# Reading the interface of a minibinder against a PDZ domain-containing protein

The target is a PDZ domain-containing protein from the bacterial candidate phyla, and the sequence used here may be one domain of it.

Target sequence: MLSPRDDLQELDELQEDDASKQDEPNTETIIGDTPDDTVALKANTRGKSLLGLDVRPITPEVARQLNLRGTEGVVVVRVEEDGAAAEAGLQRGDVIREVNRQRVRSMQDFERATRDLKEGDRVTLLLQRGSQALYVAFTVARG

Starting minibinder, 64 residues: SELERILADAELAGAPNNPDDPDGVAAVRFPADSPAFREFKRLLPETGDNPPRFMREVIRRLRQ

The two are predicted to dock like this:
Amino acid sequence: MLSPRDDLQELDELQEDDASKQDEPNTETIIGDTPDDTVALKANTRGKSLLGLDVRPITPEVARQLNLRGTEGVVVVRVEEDGAAAEAGLQRGDVIREVNRQRVRSMQDFERATRDLKEGDRVTLLLQRGSQALYVAFTVARG
Amino acid sequence: SELERILADAELAGAPNNPDDPDGVAAVRFPADSPAFREFKRLLPETGDNPPRFMREVIRRLRQ
Repeated sequence: MLSPRDDLQELDELQEDDASKQDEPNTETIIGDTPDDTVALKANTRGKSLLGLDVRPITPEVARQLNLRGTEGVVVVRVEEDGAAAEAGLQRGDVIREVNRQRVRSMQDFERATRDLKEGDRVTLLLQRGSQALYVAFTVARG
Repeated sequence: SELERILADAELAGAPNNPDDPDGVAAVRFPADSPAFREFKRLLPETGDNPPRFMREVIRRLRQ
């Protein structure tokens, strides 16, 4: 039983598998997919830290794939398992249309609507999920 | 009535219990672009409680 199976360490040099062992649950690999978008990064930072949501802009292609009537809103691409949004039942693919009755048409609107949220605040979201619209209200909690 | 029309298409959304606020998660869903959804949205109060009072009333009625 030689180090060669330990030489999975050399496979370590492939590192991508080792990185994949990290599960990259909420981090760099996903962000590397959407670099450079400062507004999107700010909106994701606030949504991520307070709500446990990772959101992106709705492109015409995404709108078509989700069968949406337009491109207004932001789409949830990830929900943190231990976050408030997961507890409230949000899912990947949800489209957020309002935060606290403030219309969200873009990442900038989402950032503005979430900028002042704090732990203990109540938040109401209007979501579109496939052919359904959902109003969800929950309390912001640290996940 | 408007409320009855809304209730005909509204459903409670399943939501997990929040131990710190057992009534803190509330959700209602509608068929998208439905008359009930548009009417519900129009009847939400512009100010006041969060969740909105009308939303809580719809949920209360759906729970019976």

The site centers on a target strand running from Q132 to T139, with the hydrophobic side chains of L134, Y135 and V136. Nearby lies a polar patch formed by target N100, R101, R122 and T124. The binder pairs its own strand with the target's, rests helical side chains against target Y135 and reaches the polar patch with a loop.

All structures and effects on binding here are computed estimates, and none has been tested by experiment. Each round makes one substitution in the binder and compares the result with the running best.

## Round 1: F30S

Q: What does F30S, a change from aromatic to small and polar, do in the binder's strand?

A: Predicted affinity decreases sharply. F30 makes a backbone hydrogen bond with target A133, which serine could also make, yet the variant has no reliable bound pose. The ring may therefore support the structure that presents the strand. The starting design remains the running best.

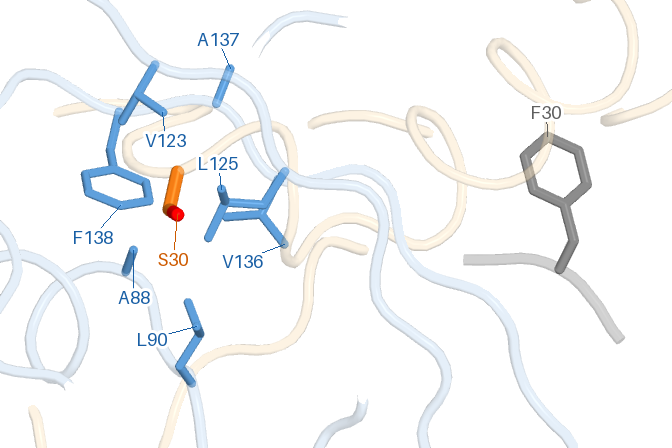
F30S laid onto the earlier pose, with the old side chain gray, the new one orange and target residues, including V136, A137 and F138, blue. Here and below, any dashes link polar atoms that lie close in one sampled model; the text goes by what most predictions agree on, which may be fewer bonds.

## Round 2: A26L

Q: How does the same strand respond to a larger hydrophobic residue, A26L?

A: Predicted binding is stronger, and this becomes the running best. Both residues make a backbone hydrogen bond with target A137, while elsewhere binder D33 loses its salt bridge to target R69. These contacts do not explain the gain, though leucine may suit a strand better than alanine does.

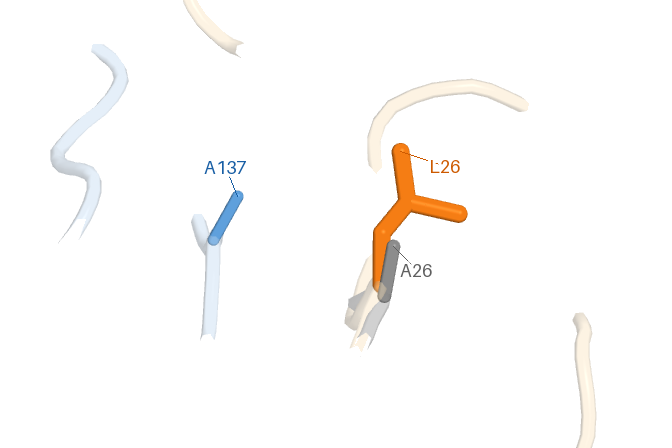
A26L beside target A137.

## Round 3: A13E

Q: What if A13E puts a negative charge in a binder loop?

A: The calculation strongly disfavors it, so alanine stays. A13 only grazes target L134, whereas glutamate forms a salt bridge with target R129. Binder R29 also gains a hydrogen bond to target Q132, and the D33 salt bridge returns. The added contacts leave the loss unexplained; one possibility is the cost of drawing a charge out of water beside a leucine.

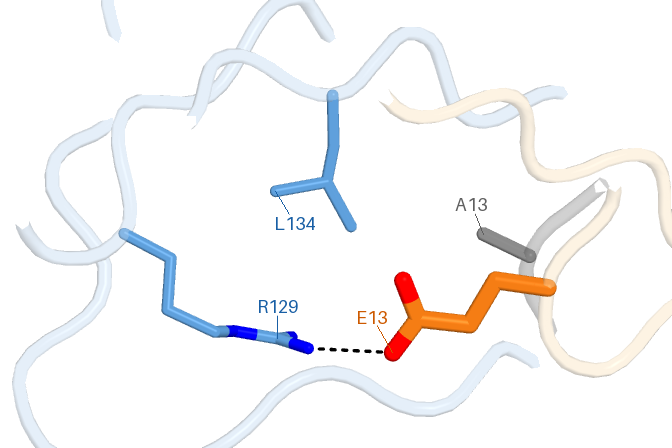
A13E with target R129 and L134.

## Round 4: P45I

Q: What follows when P45I replaces a proline in the loop facing the polar patch?

A: Predicted binding is much weaker, and proline is retained. P45 brushes target R101, but isoleucine finds no lasting contact. Although binder K41 now meets target L126, binder F37 leaves target Y135, and binder N50 loses its hydrogen bonds to target N100 and R122. Proline's rigidity plausibly keeps this region aligned.

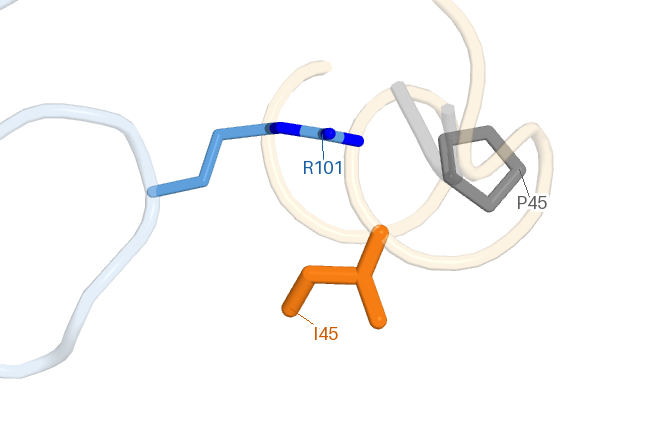
P45I near target R101.

## Round 5: F30A

Q: How does a small nonpolar residue fare in the strand, with F30A?

A: It is predicted to bind far worse and is dropped. The backbone pairing with target A133 gives way to an uncertain placement of the binder. Since alanine behaves like serine, the missing ring is a likelier cause than serine's polarity.

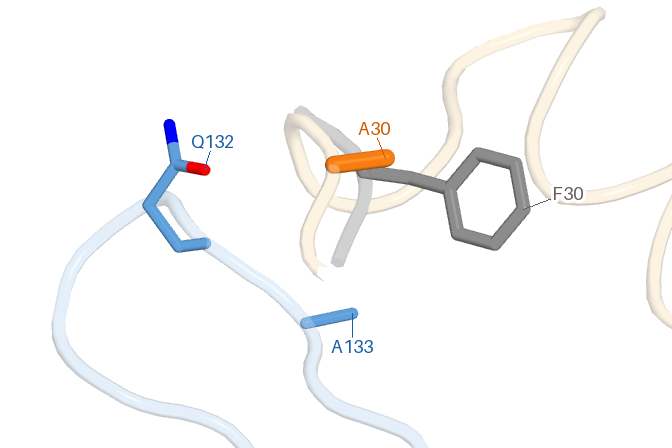
F30A with target Q132 and A133.

## Round 6: A32L

Q: What does A32L do in the loop just after the strand?

A: Predicted affinity increases, and the running best now carries A26L/A32L. Leucine keeps alanine's backbone hydrogen bond to target S131 and its contacts with S131 and Q132, and it also reaches target Q128. Elsewhere, the backbone of binder P22 gains a hydrogen bond to target R122. The longer side chain probably helps by covering the nonpolar portions of these polar target residues.

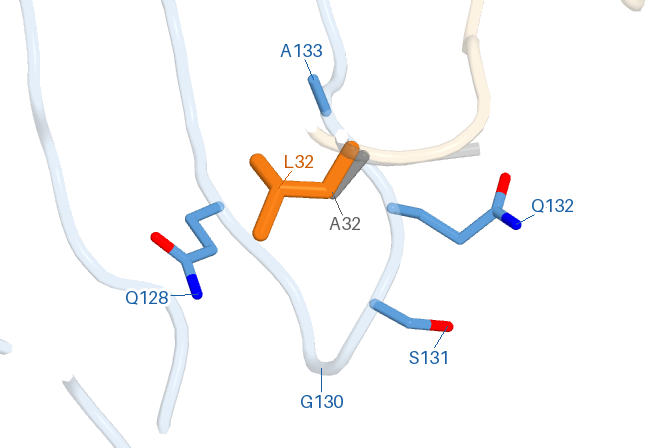
A32L among target Q128, S131 and Q132.

## Round 7: A13V

Q: And if A13V gives loop position 13 a branched, uncharged side chain?

A: This substitution is favored by the calculation and joins the running best. Valine, like alanine, makes only glancing contact with target L134, so the contacts offer no clear explanation. Given the glutamate result, a little hydrophobic bulk seems to suit this spot better than a negative charge.

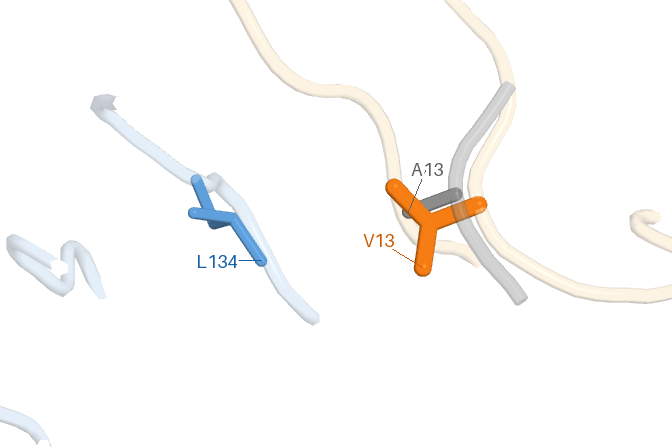
A13V next to target L134.

## Round 8: D49M

Q: What happens when D49M exchanges a loop carboxylate for a flexible nonpolar chain?

A: It is predicted to impair binding severely, so aspartate stays. The backbone of D49 hydrogen-bonds to target R101, which methionine merely skims. Binder P45 also loses its bond to R101, and binder N50 its bonds to target N100 and R122. Aspartate may stabilize the loop shape on which these bonds depend.

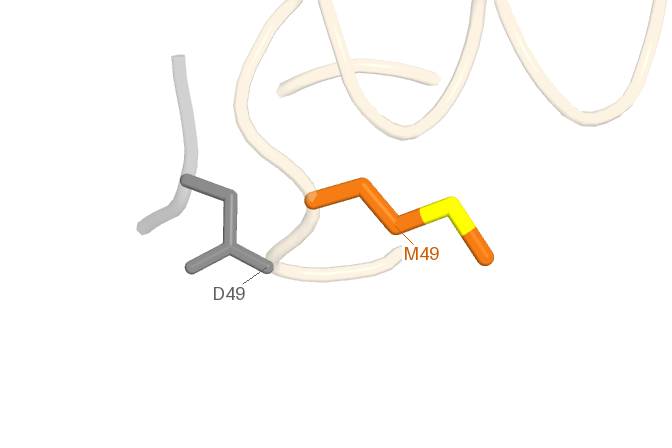
D49M, with the old binder laid onto the new pose and no target residue close enough to draw.

## Round 9: D33E

Q: What comes of lengthening an acidic loop residue with D33E?

A: Predicted affinity is essentially unchanged, and the running best keeps D33. Aspartate scarcely reaches target R69, while the longer glutamate forms a salt bridge with it. Competition from water and the cost of ordering flexible side chains may cancel the attraction.

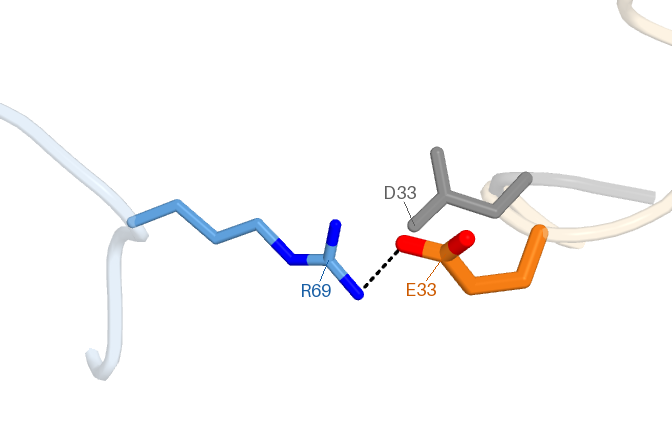
D33E facing target R69.

## Round 10: R29H

Q: How does the strand take R29H, which replaces a long cation with a compact ring?

A: Predicted affinity decreases steeply, and arginine is kept. Both residues lie against target L134, so the contacts do not account for the difference. Arginine's long aliphatic stem or its charge may supply something histidine lacks.

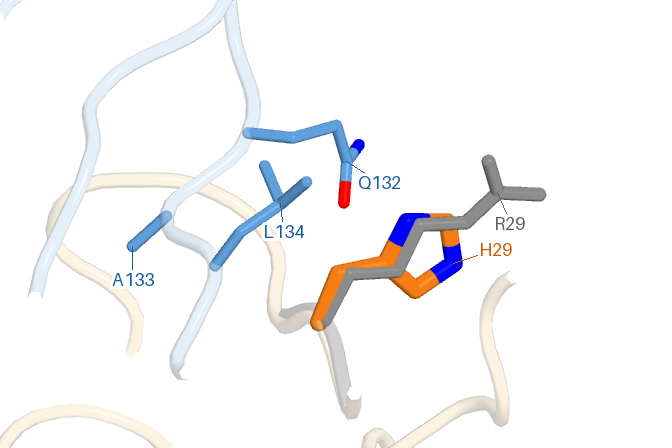
R29H alongside target Q132, A133 and L134.

## Round 11: G48Y

Q: What if G48Y puts an aromatic ring on a loop glycine?

A: The variant is predicted to bind much worse and is set aside. Glycine's backbone hydrogen bond to target R101 gives way to faint contacts with target R101, R122 and T124. Binder P22, D23 and G24 also lose their backbone bonds to R122. Glycine probably permits a turn or a close approach that tyrosine cannot.

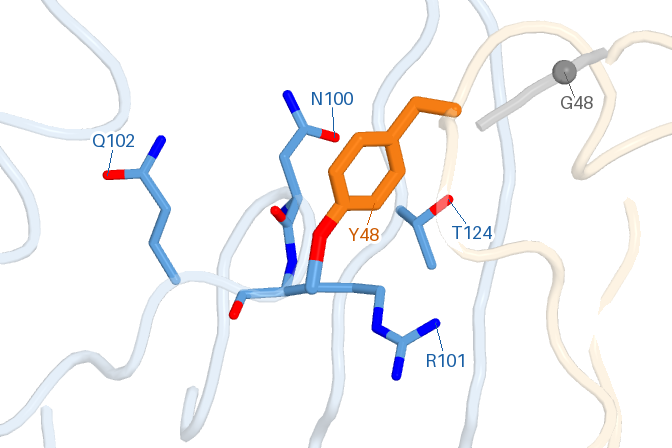
G48Y, with the old binder laid onto the new pose, near target N100, R101 and T124.

## Round 12: F30E

Q: What does a negative charge do in the strand, with F30E?

A: Predicted affinity decreases drastically, and phenylalanine stays. F30 pairs with target A133, whereas the glutamate variant has no dependable pose. Serine, alanine and glutamate all point to a structural role for the ring.

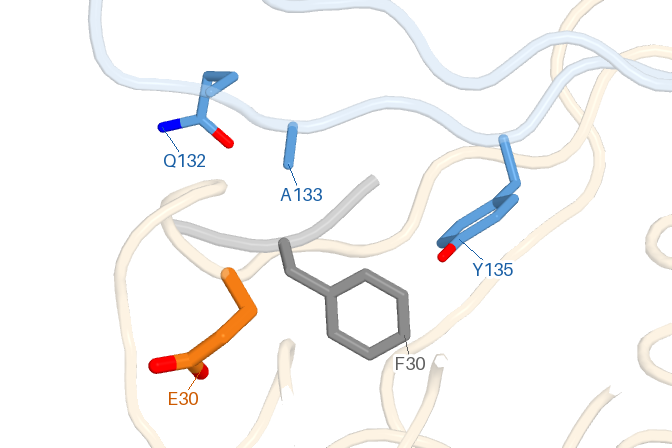
F30E laid onto the earlier pose, with target Q132, A133 and Y135.

## Round 13: T47Q

Q: What does the polar exchange T47Q do in the loop facing the polar patch?

A: Predicted binding is weaker, so threonine remains. T47 hydrogen-bonds to target R101 through its backbone, whereas glutamine holds no consistent contact with the target. Threonine's branched side chain may help orient that backbone.

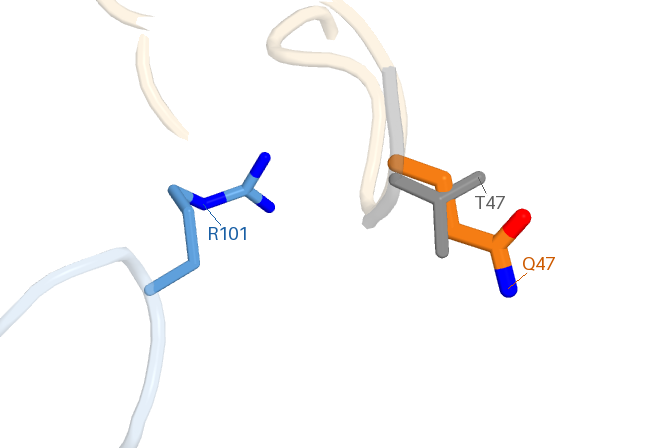
T47Q beside target R101.

## Round 14: N50W

Q: Farther along the loop, how does N50W fare, with a bulky indole in place of an amide?

A: It is heavily disfavored by the calculation and is not adopted. N50 hydrogen-bonds to target N100, T124 and the backbone of R122, and rests against R122. Tryptophan keeps the T124 bond and leans on target Y135 and A137 instead. Binder D23 and R29 gain contacts, but binder P51 loses target A137, and binder M55 loses target Y135 and V136. The indole appears to displace its neighbors while giving up much of the polar network.

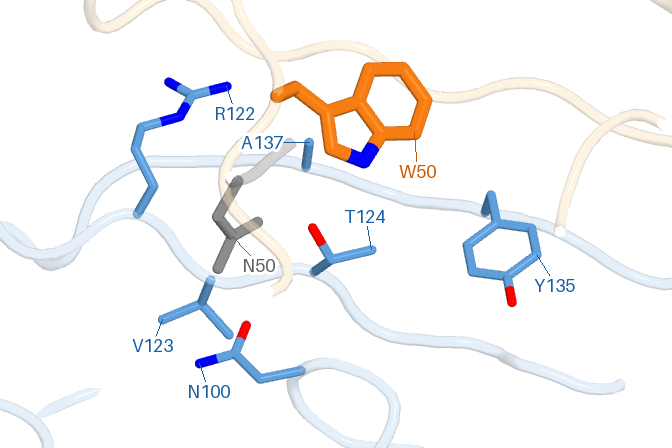
N50W with target N100, R122, T124, Y135 and A137.

## Round 15: L32G

Q: What follows from removing the side chain at loop position 32, with L32G?

A: Predicted affinity decreases greatly, and leucine stays. Its contact with target Q128 and backbone bond to S131 disappear, leaving glycine in light contact with target S131, Q132 and A133. Binder N50 also loses its hold on target N100 and R122. Reduced packing and added flexibility could both contribute.

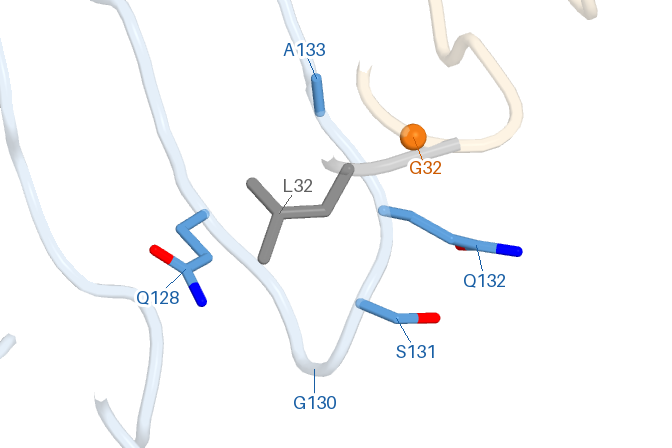
L32G near target Q128, S131, Q132 and A133.

## Round 16: N50H

Q: How does N50H compare, placing a small polar ring in the loop?

A: Predicted binding is far weaker, so asparagine is retained. Histidine still lies against target R122 but makes none of asparagine's hydrogen bonds, and a new contact between binder M55 and target A137 does not compensate. Together with N50W, this suggests that the patch selects for the size and geometry of the amide.

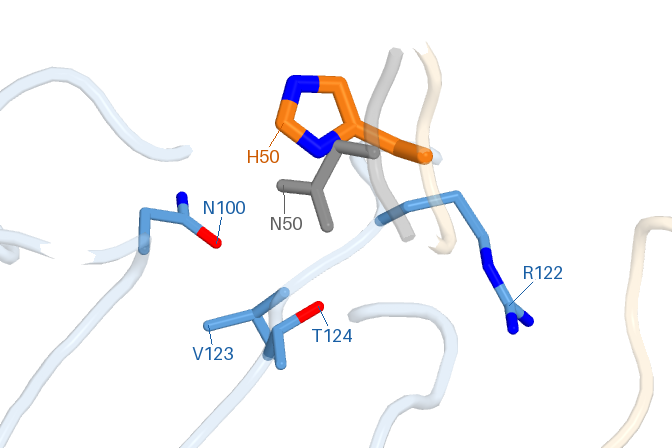
N50H among target N100, R122 and T124.

## Round 17: L26M

Q: What does L26M, from branched to unbranched, do in the strand?

A: It is predicted to impair binding, and leucine is kept. The backbone bond to target A137 persists, and binder D23 gains one to target T139, so the contacts leave the decline unexplained. Leucine may steady the binder's strand better than either small alanine or flexible methionine.

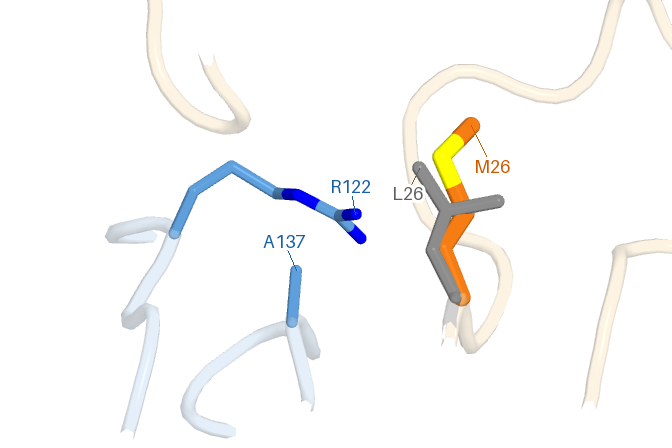
L26M with target R122 and A137.

## Round 18: L32R

Q: What if L32R brings a long, positive side chain to the loop after the strand?

A: The calculation strongly disfavors it, and leucine remains. Arginine keeps the backbone bond to target S131 and the contacts with S131 and Q132, but loses Q128. Binder R29 gains contact with target Q132, while binder F37 leaves target Y135 and binder N50 loses its bonds to target N100 and T124. Length alone seems insufficient, and leucine's nonpolar shape probably matters.

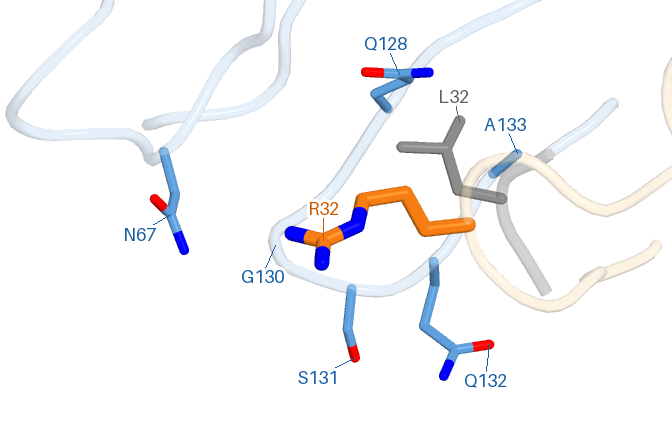
L32R with target N67, Q128, S131 and Q132.

## The resulting design: A13V/A26L/A32L

The overall best carries A13V/A26L/A32L. It is predicted to bind far better than the starting design, and its interface is modeled with confidence.

Final sequence: SELERILADAELVGAPNNPDDPDGVLAVRFPLDSPAFREFKRLLPETGDNPPRFMREVIRRLRQ

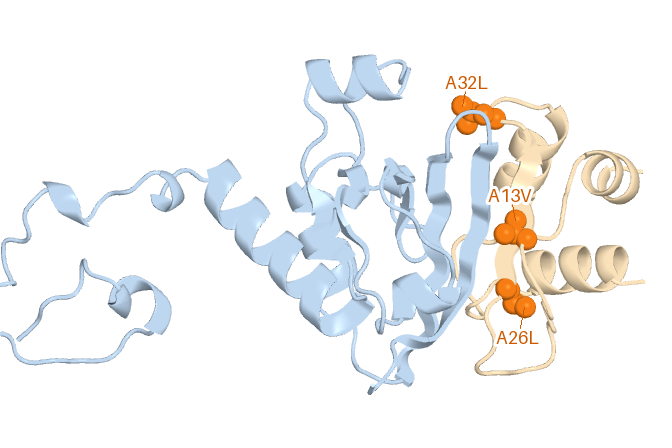
The final complex, with the target pale blue, the binder pale orange and the A13V/A26L/A32L side chains as orange spheres.

## What this target wants from a binder

The predictions favor a strand in which binder L26, V28 and F30 pair with the backbone of target A137, Y135 and A133. Around it, binder F37, F40, L44 and M55 cover target Y135, and binder K41 forms a salt bridge with target E98, although these supporting positions are not varied here. Among the residues tried, the calculation prefers leucine at 26 and 32, valine at 13, arginine at 29 and phenylalanine at 30.

At the polar patch, the predictions favor keeping binder P45, T47, G48 and D49, whose backbones engage target R101, along with the small amide of N50, which links target N100, R122 and T124. They argue against removing the ring at 30, adding bulk at 48 or 50, making 49 hydrophobic, or placing glycine or arginine at 32. Extra salt bridges bring no predicted benefit here: glutamate is neutral at 33 and strongly disfavored at 13.